# A nanobody against a bacterial HTH domain-containing protein

Target, a bacterial helix-turn-helix (HTH) domain-containing protein: MDKKTAICEYLKKNHTGKEKAVFSSELERLLSIDGRTLRRKISSLRQDGYPICSDETGYYYADNQKEINDTVCRLNELVTKISNARTGLLYASVLVGDGITIQVNINLR

Starting nanobody (VHH): QLQLVESGGGLVQAGGSMRLSCAASRNVIFKAAGWHRQAPGKQRELVAKISSNGTYYADSVKGRFTISRDNTKNTVYLQMNSLKVEDTAVYYCAAQESPEGNGYWGQGTQVTVSS

This is the structural model for those sequences.
């Protein structure tokens, strides 16, 4: 059984519902994987449509639609922060002398 | 490198009290923290956790243990009252920035409850 399937089954059996969220570092320990690998597996499960949710205390299998919606909202916030950082860099400049702002131009086709 | 440092463990008689502390090595705000324990020959188990959404306690310790944190000191506490021999274990502090961020464990501190 691969690690991705093992994560999904473990969460469904042992960590259903928000109160039962498991710390990500505990999953790392139990499955003998690092945090980067765990996050990739979780992302893959979510892309496959499995209802793997998260909150501040870790990951869990959804017990209801509200939990799925809350996790989607959290993911949307992360996307927004990344988008804002990208947008900020488009207006960044290297100051020379009096702090003249230089706009970065991106050629689109 | 961020490290969690546990303190306060040791030997205590049944019925007694003990307070565990877990401090971060630098000034970092954790989204969540918790305490796990591992008794000899048993699996590590969650004892208590705390986040902005509140606290959670294992049934075996509910009403006897209290988790709290002091964000100004980056420290998490576990107040253990009415200790039982069955509470004997190595206690591990855990904390994480978020599920998408880094998680951390302490080295563990031994709690021994004698009759």
């Amino acid at each position: 059984m691969d690690k991705k399937t093992a994560i999904c089954e473990y969460l469904k059996k042992n960590h259903t519902g928000k109160e039962k969220a498991v710390f990500s570092s505990e999953l790392e320990r139990l499955l003998s994987i690092d945090g980067r690998t765990l996050r990739r597996k979780i992302s893959s499960l979510r892309q496959d449509g499995y209802p793997i949710c998260s909150d501040e205390t870790g990951y869990y299998y959804a017990d209801n639609q509200k939990e799925i919606n809350d996790t989607v909202c959290r993911l949307n916030e992360l996307v927004t922060k990344i988008s804002n950082a990208r947008t900020g860099l488009l207006y960044a400049s290297v100051l020379v002398g009096d702090g003249i702002t230089i706009q970065v131009n991106i050629n689109l086709r | 490198q961020l490290q969690l440092v546990e303190s306060g463990g040791g030997l205590v008689q049944a019925g007694g009290s003990m307070r565990l502390s877990c401090a971060a090595s630098r000034n970092v705000i954790f989204k969540a923290a918790g305490w796990h324990r591992q008794a000899p020959g048993k699996q590590r188990e969650l004892v208590a956790k705390i986040s902005s959404n509140g606290t959670y306690y294992a049934d075996s310790v509910k009403g006897r243990f209290t988790i709290s944190r002091d964000n100004t000191k980056n420290t998490v506490y576990l107040q253990m009252n009415s200790l039982k021999v069955e509470d004997t274990a190595v206690y591990y502090c855990a904390a994480q920035e978020s599920p998408e961020g880094n998680g951390y464990w302490g080295q563990g501190t031994q709690v021994t409850v004698s009759s």

The site on the target included two loops, one bearing the aromatic Phe23 and the other Asp55, Glu56 and Thr57. Around them lay Ser54 and Tyr59 on strands, and Ser24, Ser25, Arg39, Arg46 and Arg74 on helices. The nanobody met this surface with its three binding loops, CDR1 to CDR3, and part of its framework. Residues are numbered sequentially along each chain, not by an antibody scheme.

All structures and binding effects were predicted, not measured, and may be mistaken. Each step made mutations in the reference, the best binder up to that point, and was judged against it.

## The residues facing the two target loops

Step 1 changed Gly34 to Leu in CDR1 and Ser98 to Lys in CDR3. The original residues only grazed target Phe23 and Ser24, respectively. The modelled interaction became much weaker, and no reliable pose emerged. Either site may have lacked room for a longer side chain, but such slight contacts did not establish a cause.

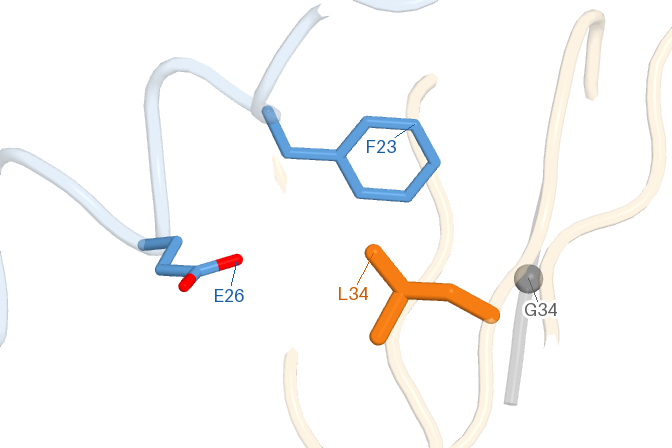
Gly34 to Leu near target Phe23 and Glu26, with the old residue in gray, the new one in orange and target residues in blue. Here and below, any dashes link polar atoms that lie close in one sampled model; the description keeps to bonds found in a majority of the models.

Step 2 combined Lys49 to Ile with Glu100 to Gln. Lys49, in CDR2, had hydrogen-bonded to the target backbone at Glu19 and Ala21 and to Thr57, while lying against Phe23 and Thr57. Glu100, in CDR3, had formed a salt bridge with target Arg74. This pair weakened the modelled interaction greatly and left the pose uncertain. Isoleucine has no side-chain donor and glutamine no charge, so either loss could have mattered.

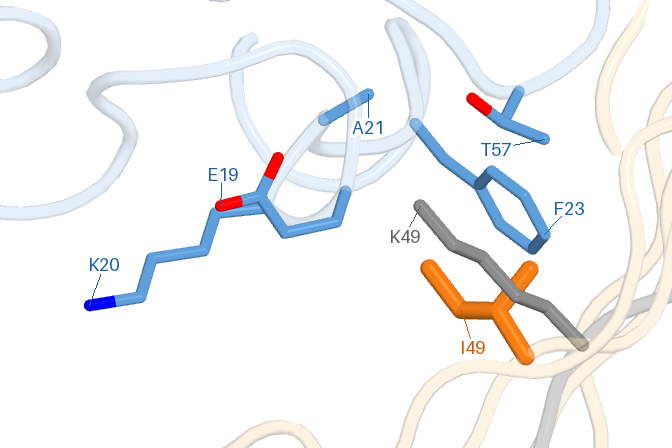
Lys49 to Ile beside target Glu19, Ala21, Phe23 and Thr57.

In step 3, Lys31 to Leu replaced a CDR1 residue resting on target Glu56, and Lys49 to Phe replaced the lysine that linked both target loops. The modelled interaction was far weaker, with no dependable pose. A phenyl ring might pack against target Phe23, but it could not donate hydrogen bonds to backbone carbonyls, which was a plausible reason for the decline.

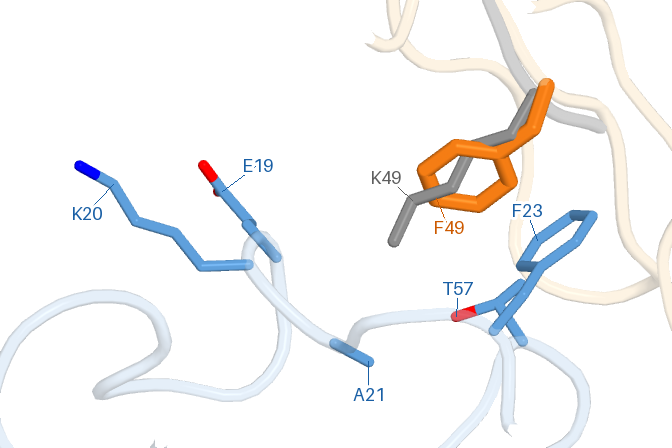
Lys49 to Phe, overlaid on the reference pose, with target Glu19, Ala21, Phe23 and Thr57.

Step 4 changed Ala95 to Trp and Gln96 to Ile in CDR3. Ala95 had scarcely reached target Phe23, whereas Gln96 lay against that ring and hydrogen-bonded to target Ser24 and the backbones of Ser24 and Glu56. A much weaker modelled interaction followed, and the binder could not be placed reliably. The lost amide, the bulk of tryptophan or both may have been responsible.

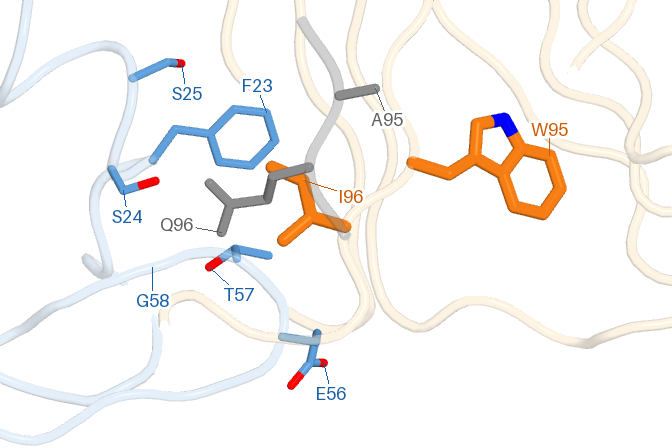
Gln96 to Ile and Ala95 to Trp near target Phe23, Ser24, Glu56 and Thr57.

Step 5 paired Lys31 to Ala, beside target Glu56, with Tyr56 to Asn, at a CDR2 position that brushed target Glu19. The modelled interaction was essentially unchanged, and the reference was retained. Both new residues kept those contacts. Elsewhere, binder Ser51 gained a hydrogen bond to target Glu56, while binder Trp105 lost one to target Ser25. The charge of Lys31 apparently contributed little, despite its acidic neighbor.

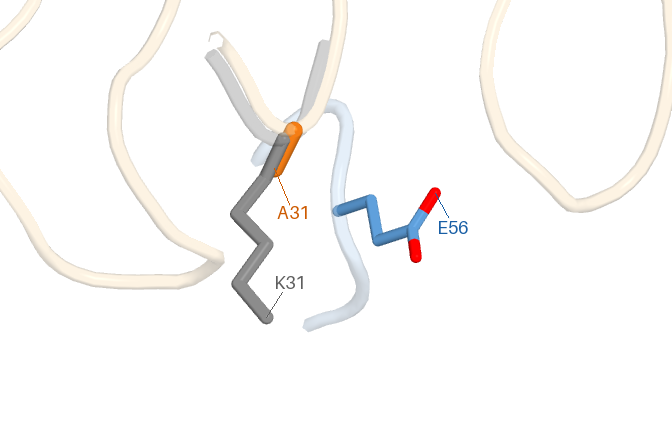
Lys31 to Ala beside target Glu56.

Step 6 introduced Lys49 to Asn, at the link between the target loops, and Gly101 to Asp, where CDR3 lightly touched target Arg39. The modelled interaction weakened sharply, and no trustworthy pose remained. Asparagine can donate hydrogen bonds but lacks the reach and charge of lysine. Poor results with aliphatic, aromatic and polar replacements suggested a specific need for Lys49, although each came with a second mutation.

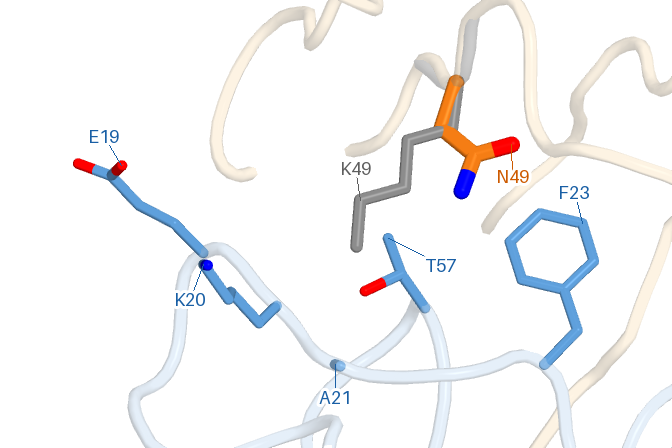
Lys49 to Asn, superimposed on the reference pose, with target Glu19, Ala21, Phe23 and Thr57.

## CDR2 along the acidic loop

In step 7, Lys31 to Ala accompanied Asn53 to Arg. Lys31 had rested on target Glu56, and Asn53 had skimmed target Lys18, Asp55 and Glu56. The strength of the modelled interaction stayed about level, so neither mutation was kept. Arg53 lay against target Lys18 and formed a salt bridge with Asp55, but binder Gln96 and Trp105 lost hydrogen bonds. Those losses may have offset the new ion pair.

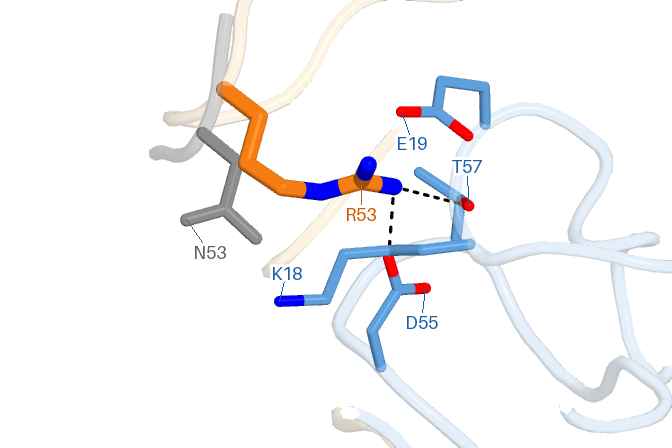
Asn53 to Arg among target Lys18, Glu19, Asp55 and Thr57.

Step 8 changed Ser52 to Arg and Asn53 to Gly. Ser52 had hydrogen-bonded to target Glu56 through both backbone and side chain, while Asn53 made only marginal contacts. The result was a far weaker modelled interaction without a credible pose. Arginine may have disturbed the hold on Glu56, or glycine may have loosened CDR2; this step could not separate the two.

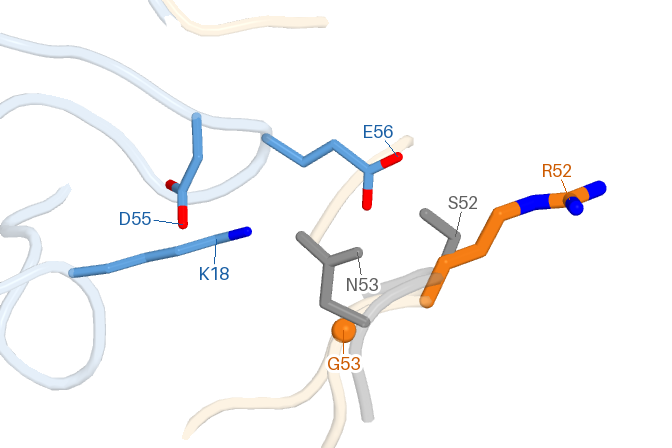
Ser52 to Arg and Asn53 to Gly near target Lys18, Asp55 and Glu56.

## CDR1 and CDR3 between the loops and helices

Step 9 brought together Ala32 to Ser and Glu100 to Asp. Ala32 had nestled against target Glu56 and Thr57, and Glu100 had paired with target Arg74. The modelled interaction got stronger, and this variant, with both mutations, became the reference.

Ser32 hydrogen-bonded to the backbone of target Glu56. Asp100 formed a salt bridge with target Arg46, hydrogen-bonded to Ser54 and Tyr59, and lay against the tyrosine. Binder His36 and Gln96 gained packing contacts, although Lys49 lost its hydrogen bond to target Thr57 and Gln96 its bond to the Glu56 backbone. The shorter acid probably suited this polar patch better, but neither mutation was tested alone.

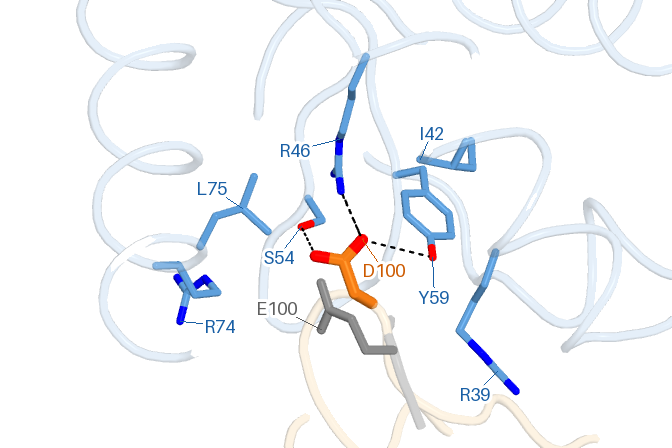
Glu100 to Asp among target Arg46, Ser54, Tyr59 and Arg74.

Step 10 changed Asp100 to Thr, within that polar network, and Gly103 to Leu, where the binder backbone hydrogen-bonded to target Ser24. The modelled interaction became much weaker, and its geometry was uncertain. Threonine could not sustain a salt bridge, and leucine may have prevented the close approach of the backbone.

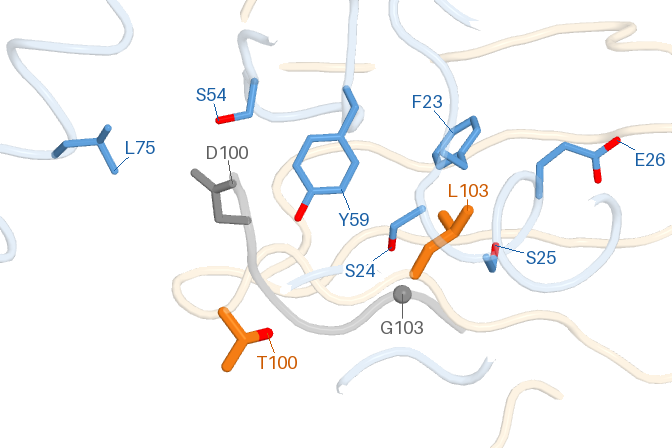
Asp100 to Thr and Gly103 to Leu, overlaid on the reference pose, with target Ser24, Ser25, Ser54 and Tyr59.

Step 11 combined Lys31 to Ala, next to target Glu56, with Gly103 to Ser, at the backbone contact with target Ser24. There was no appreciable change in the modelled interaction, and the reference stood. Ser103 fitted against target Ser24 and Ser25, hydrogen-bonding to both backbone and side chain of the latter. A small polar residue thus seemed acceptable here, though its contacts brought no evident gain.

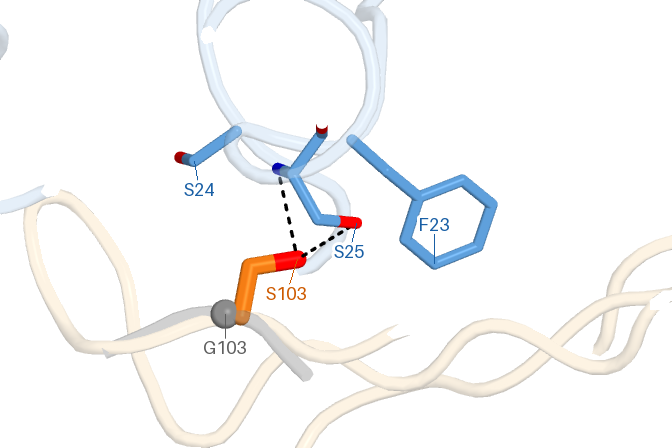
Gly103 to Ser beside target Phe23, Ser24 and Ser25.

In step 12, the mutations were Ala33 to Gly and Asn102 to Asp. Ala33 had made glancing contact with target Phe23, and Asn102 had hydrogen-bonded to target Arg39. The modelled interaction held about steady, and the pair was not carried forward. Asp102 made a salt bridge with Arg39, and binder Lys49 regained its bond to target Thr57, while binder Gln96 lost some packing. The cost of stripping water from a charged group may have cancelled the benefit of pairing it.

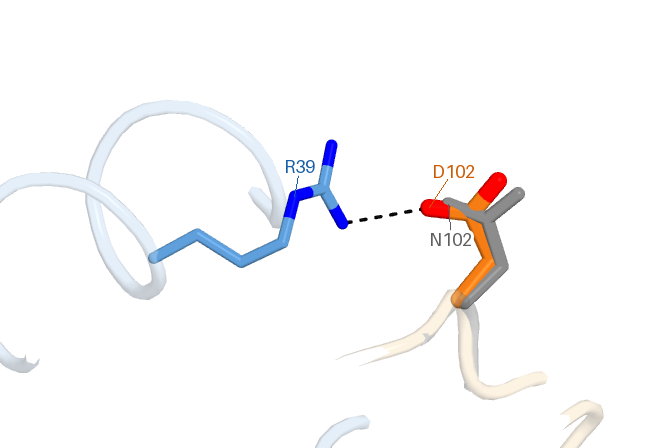
Asn102 to Asp facing target Arg39.

Step 13 made Ser32 to Ala, removing the hydroxyl bonded to the backbone of target Glu56, together with Ala33 to Gly, at the edge of target Phe23. A stronger modelled interaction resulted, and the variant became the reference, now carrying Ala32, Gly33 and Asp100. Ala32 again lay against target Glu56 and Thr57, Gly33 hardly touched Phe23, and binder Lys49 recovered its hydrogen bond to Thr57.

Since Gly33 had brought no net gain in step 12, the return to alanine probably helped, alone or in concert with the glycine. That also pointed toward Asp100 as the useful mutation in step 9.

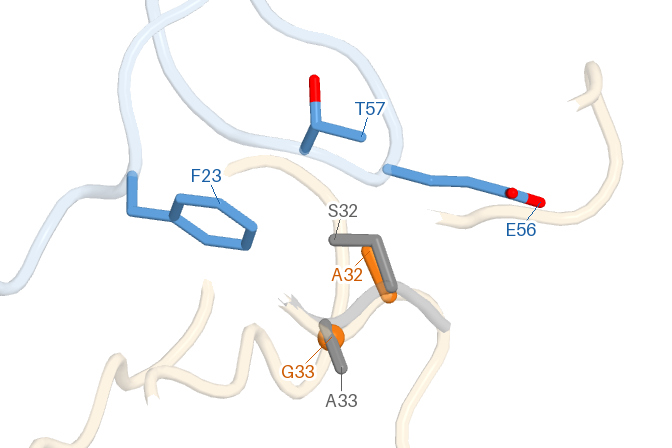
Ser32 to Ala and Ala33 to Gly near target Phe23, Glu56 and Thr57.

## The CDR3 backbone beside target Ser24 and Ser25

Step 14 changed Ala32 to Ser, against target Glu56 and Thr57, and Gly103 to His, at the backbone bond to target Ser24. The modelled interaction was greatly weakened, with no well-defined pose. Ser32 may have cost something, but it had been compatible with a defined complex before, so crowding by histidine was the likelier main cause.

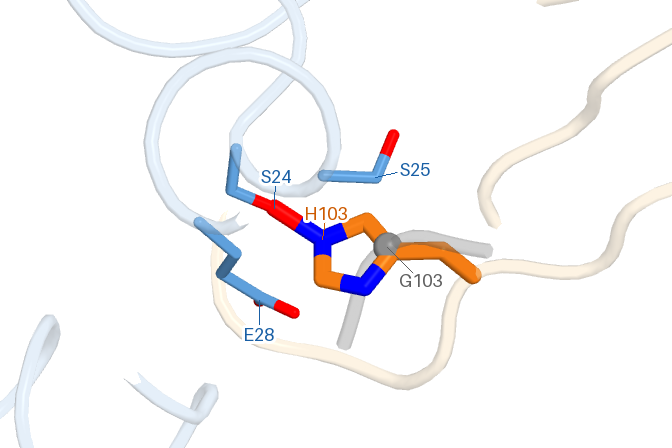
Gly103 to His near target Ser24, Ser25 and Glu28.

Step 15 paired Pro99 to Ile with Gly103 to Tyr. Pro99 had lain across target Ser54, Asp55, Glu56 and Arg74, and Gly103 had bonded to target Ser24. Here the modelled interaction became far weaker, and placement was unreliable. Losing proline may have altered the shape of CDR3. Tyrosine also fitted a pattern suggesting limited space at position 103: serine was tolerated, whereas every larger residue tried accompanied a large decline.

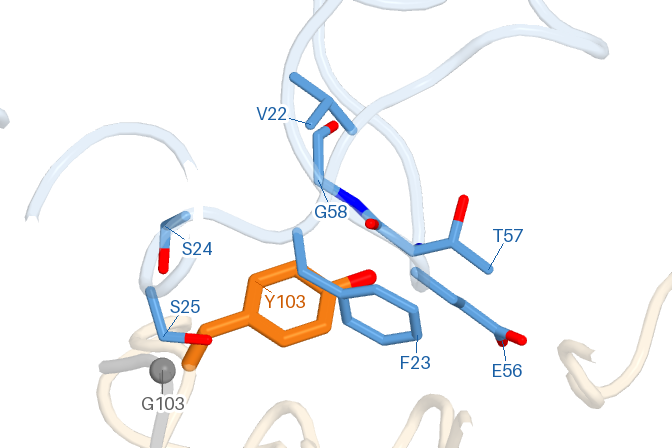
Gly103 to Tyr, laid over the reference pose, with target Phe23, Ser24, Ser25 and Glu56.

In step 16, Gly33 to Phe was joined by Tyr104 to Lys. Gly33 had just reached target Phe23, and the backbone of Tyr104 had hydrogen-bonded to target Ser25. The modelled interaction came out much weaker. Phe33 gained no substantial contact with Phe23, Lys104 merely brushed Ser25, and binder Gln96 and Pro99 lost packing. Either mutation may have shifted CDR3, since even a backbone hydrogen bond depends on the side chains that position a loop.

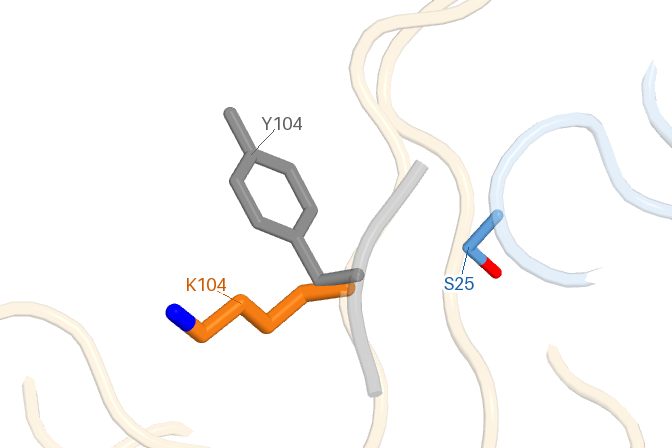
Tyr104 to Lys beside target Ser25.

## Charged side chains of the target

Step 17 changed Asp100 to Leu and Tyr104 to Phe. In this reference, Asp100 formed salt bridges with both target Arg46 and Arg74, hydrogen-bonded to Ser54 and rested on Tyr59; Tyr104 held target Ser25 through its backbone. The modelled interaction weakened greatly, leaving no convincing pose. Phenylalanine removed only a hydroxyl, so placing a hydrocarbon in the acid's position between two arginines was the more probable cause.

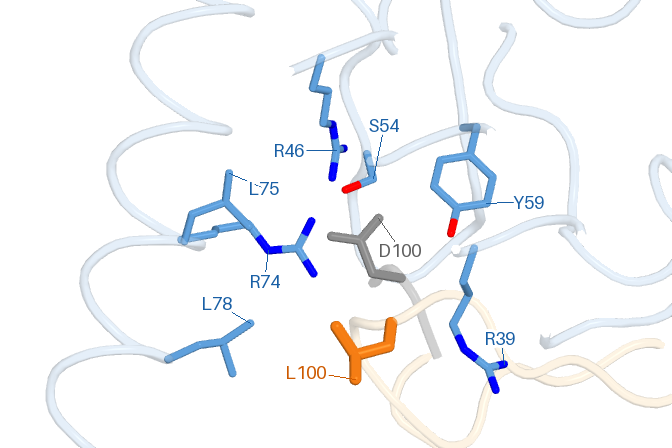
Asp100 to Leu among target Arg46, Ser54, Tyr59 and Arg74.

Step 18 combined Lys31 to Ala with Ser52 to Arg. Both original residues had met target Glu56, the lysine by packing and the serine by hydrogen bonds. The modelled interaction was about as strong as before, and the reference was kept. Arg52 lay against Glu56 and made a salt bridge in place of the serine's bonds, while binder Ala32 lost contact with that glutamate. This apparently even exchange suggested that Gly53, or its combination with arginine, had caused the decline in step 8, although the references differed.

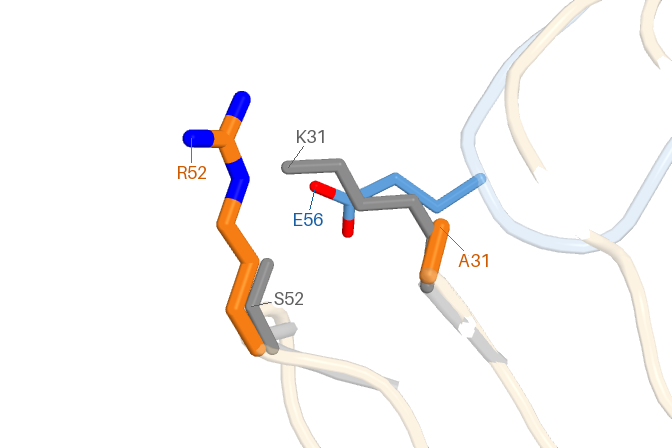
Ser52 to Arg and Lys31 to Ala around target Glu56.

## The interface as a whole

The best design was the variant from step 13: QLQLVESGGGLVQAGGSMRLSCAASRNVIFKAGGWHRQAPGKQRELVAKISSNGTYYADSVKGRFTISRDNTKNTVYLQMNSLKVEDTAVYYCAAQESPDGNGYWGQGTQVTVSS

It differed from the start only by Ala33 to Gly and Glu100 to Asp. Its modelled interaction was much stronger than that of the starting nanobody, although the interface was predicted with only moderate confidence.

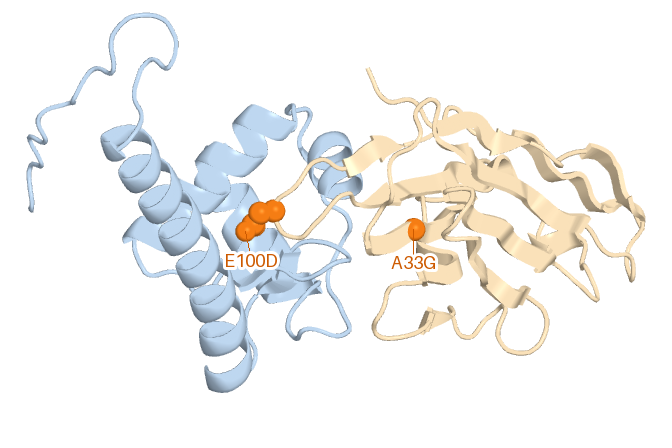
The whole complex, with the target in pale blue, the binder in pale orange and the mutated positions, Gly33 and Asp100, as orange spheres.

The predictions favored a binder that surrounded target Phe23 while satisfying the polar groups nearby. Binder Lys49 and Gln96 did both, with side chains long enough to pack and tips able to hydrogen-bond. At binder position 100, the short acid aspartate best suited target Arg46, Arg74, Ser54 and Tyr59. In the favored binder, Ala32 and Pro99 fitted compactly against the acidic loop, positions 33, 34 and 103 stayed small, and the backbone at 103 and 104 met target Ser24 and Ser25. Position 52 could engage target Glu56 with either serine or arginine.

The same predictions argued against replacing binder Lys49 or Gln96, removing the charge at 100, or adding bulk at 33, 34, 95 or 103, and they cast doubt on glycine at 53 and lysine at 104. New salt bridges from positions 52, 53 and 102 offered no clear advantage. Because the mutations came in pairs, these preferences remained inferences, best supported at positions 49, 100 and 103, where several variants agreed.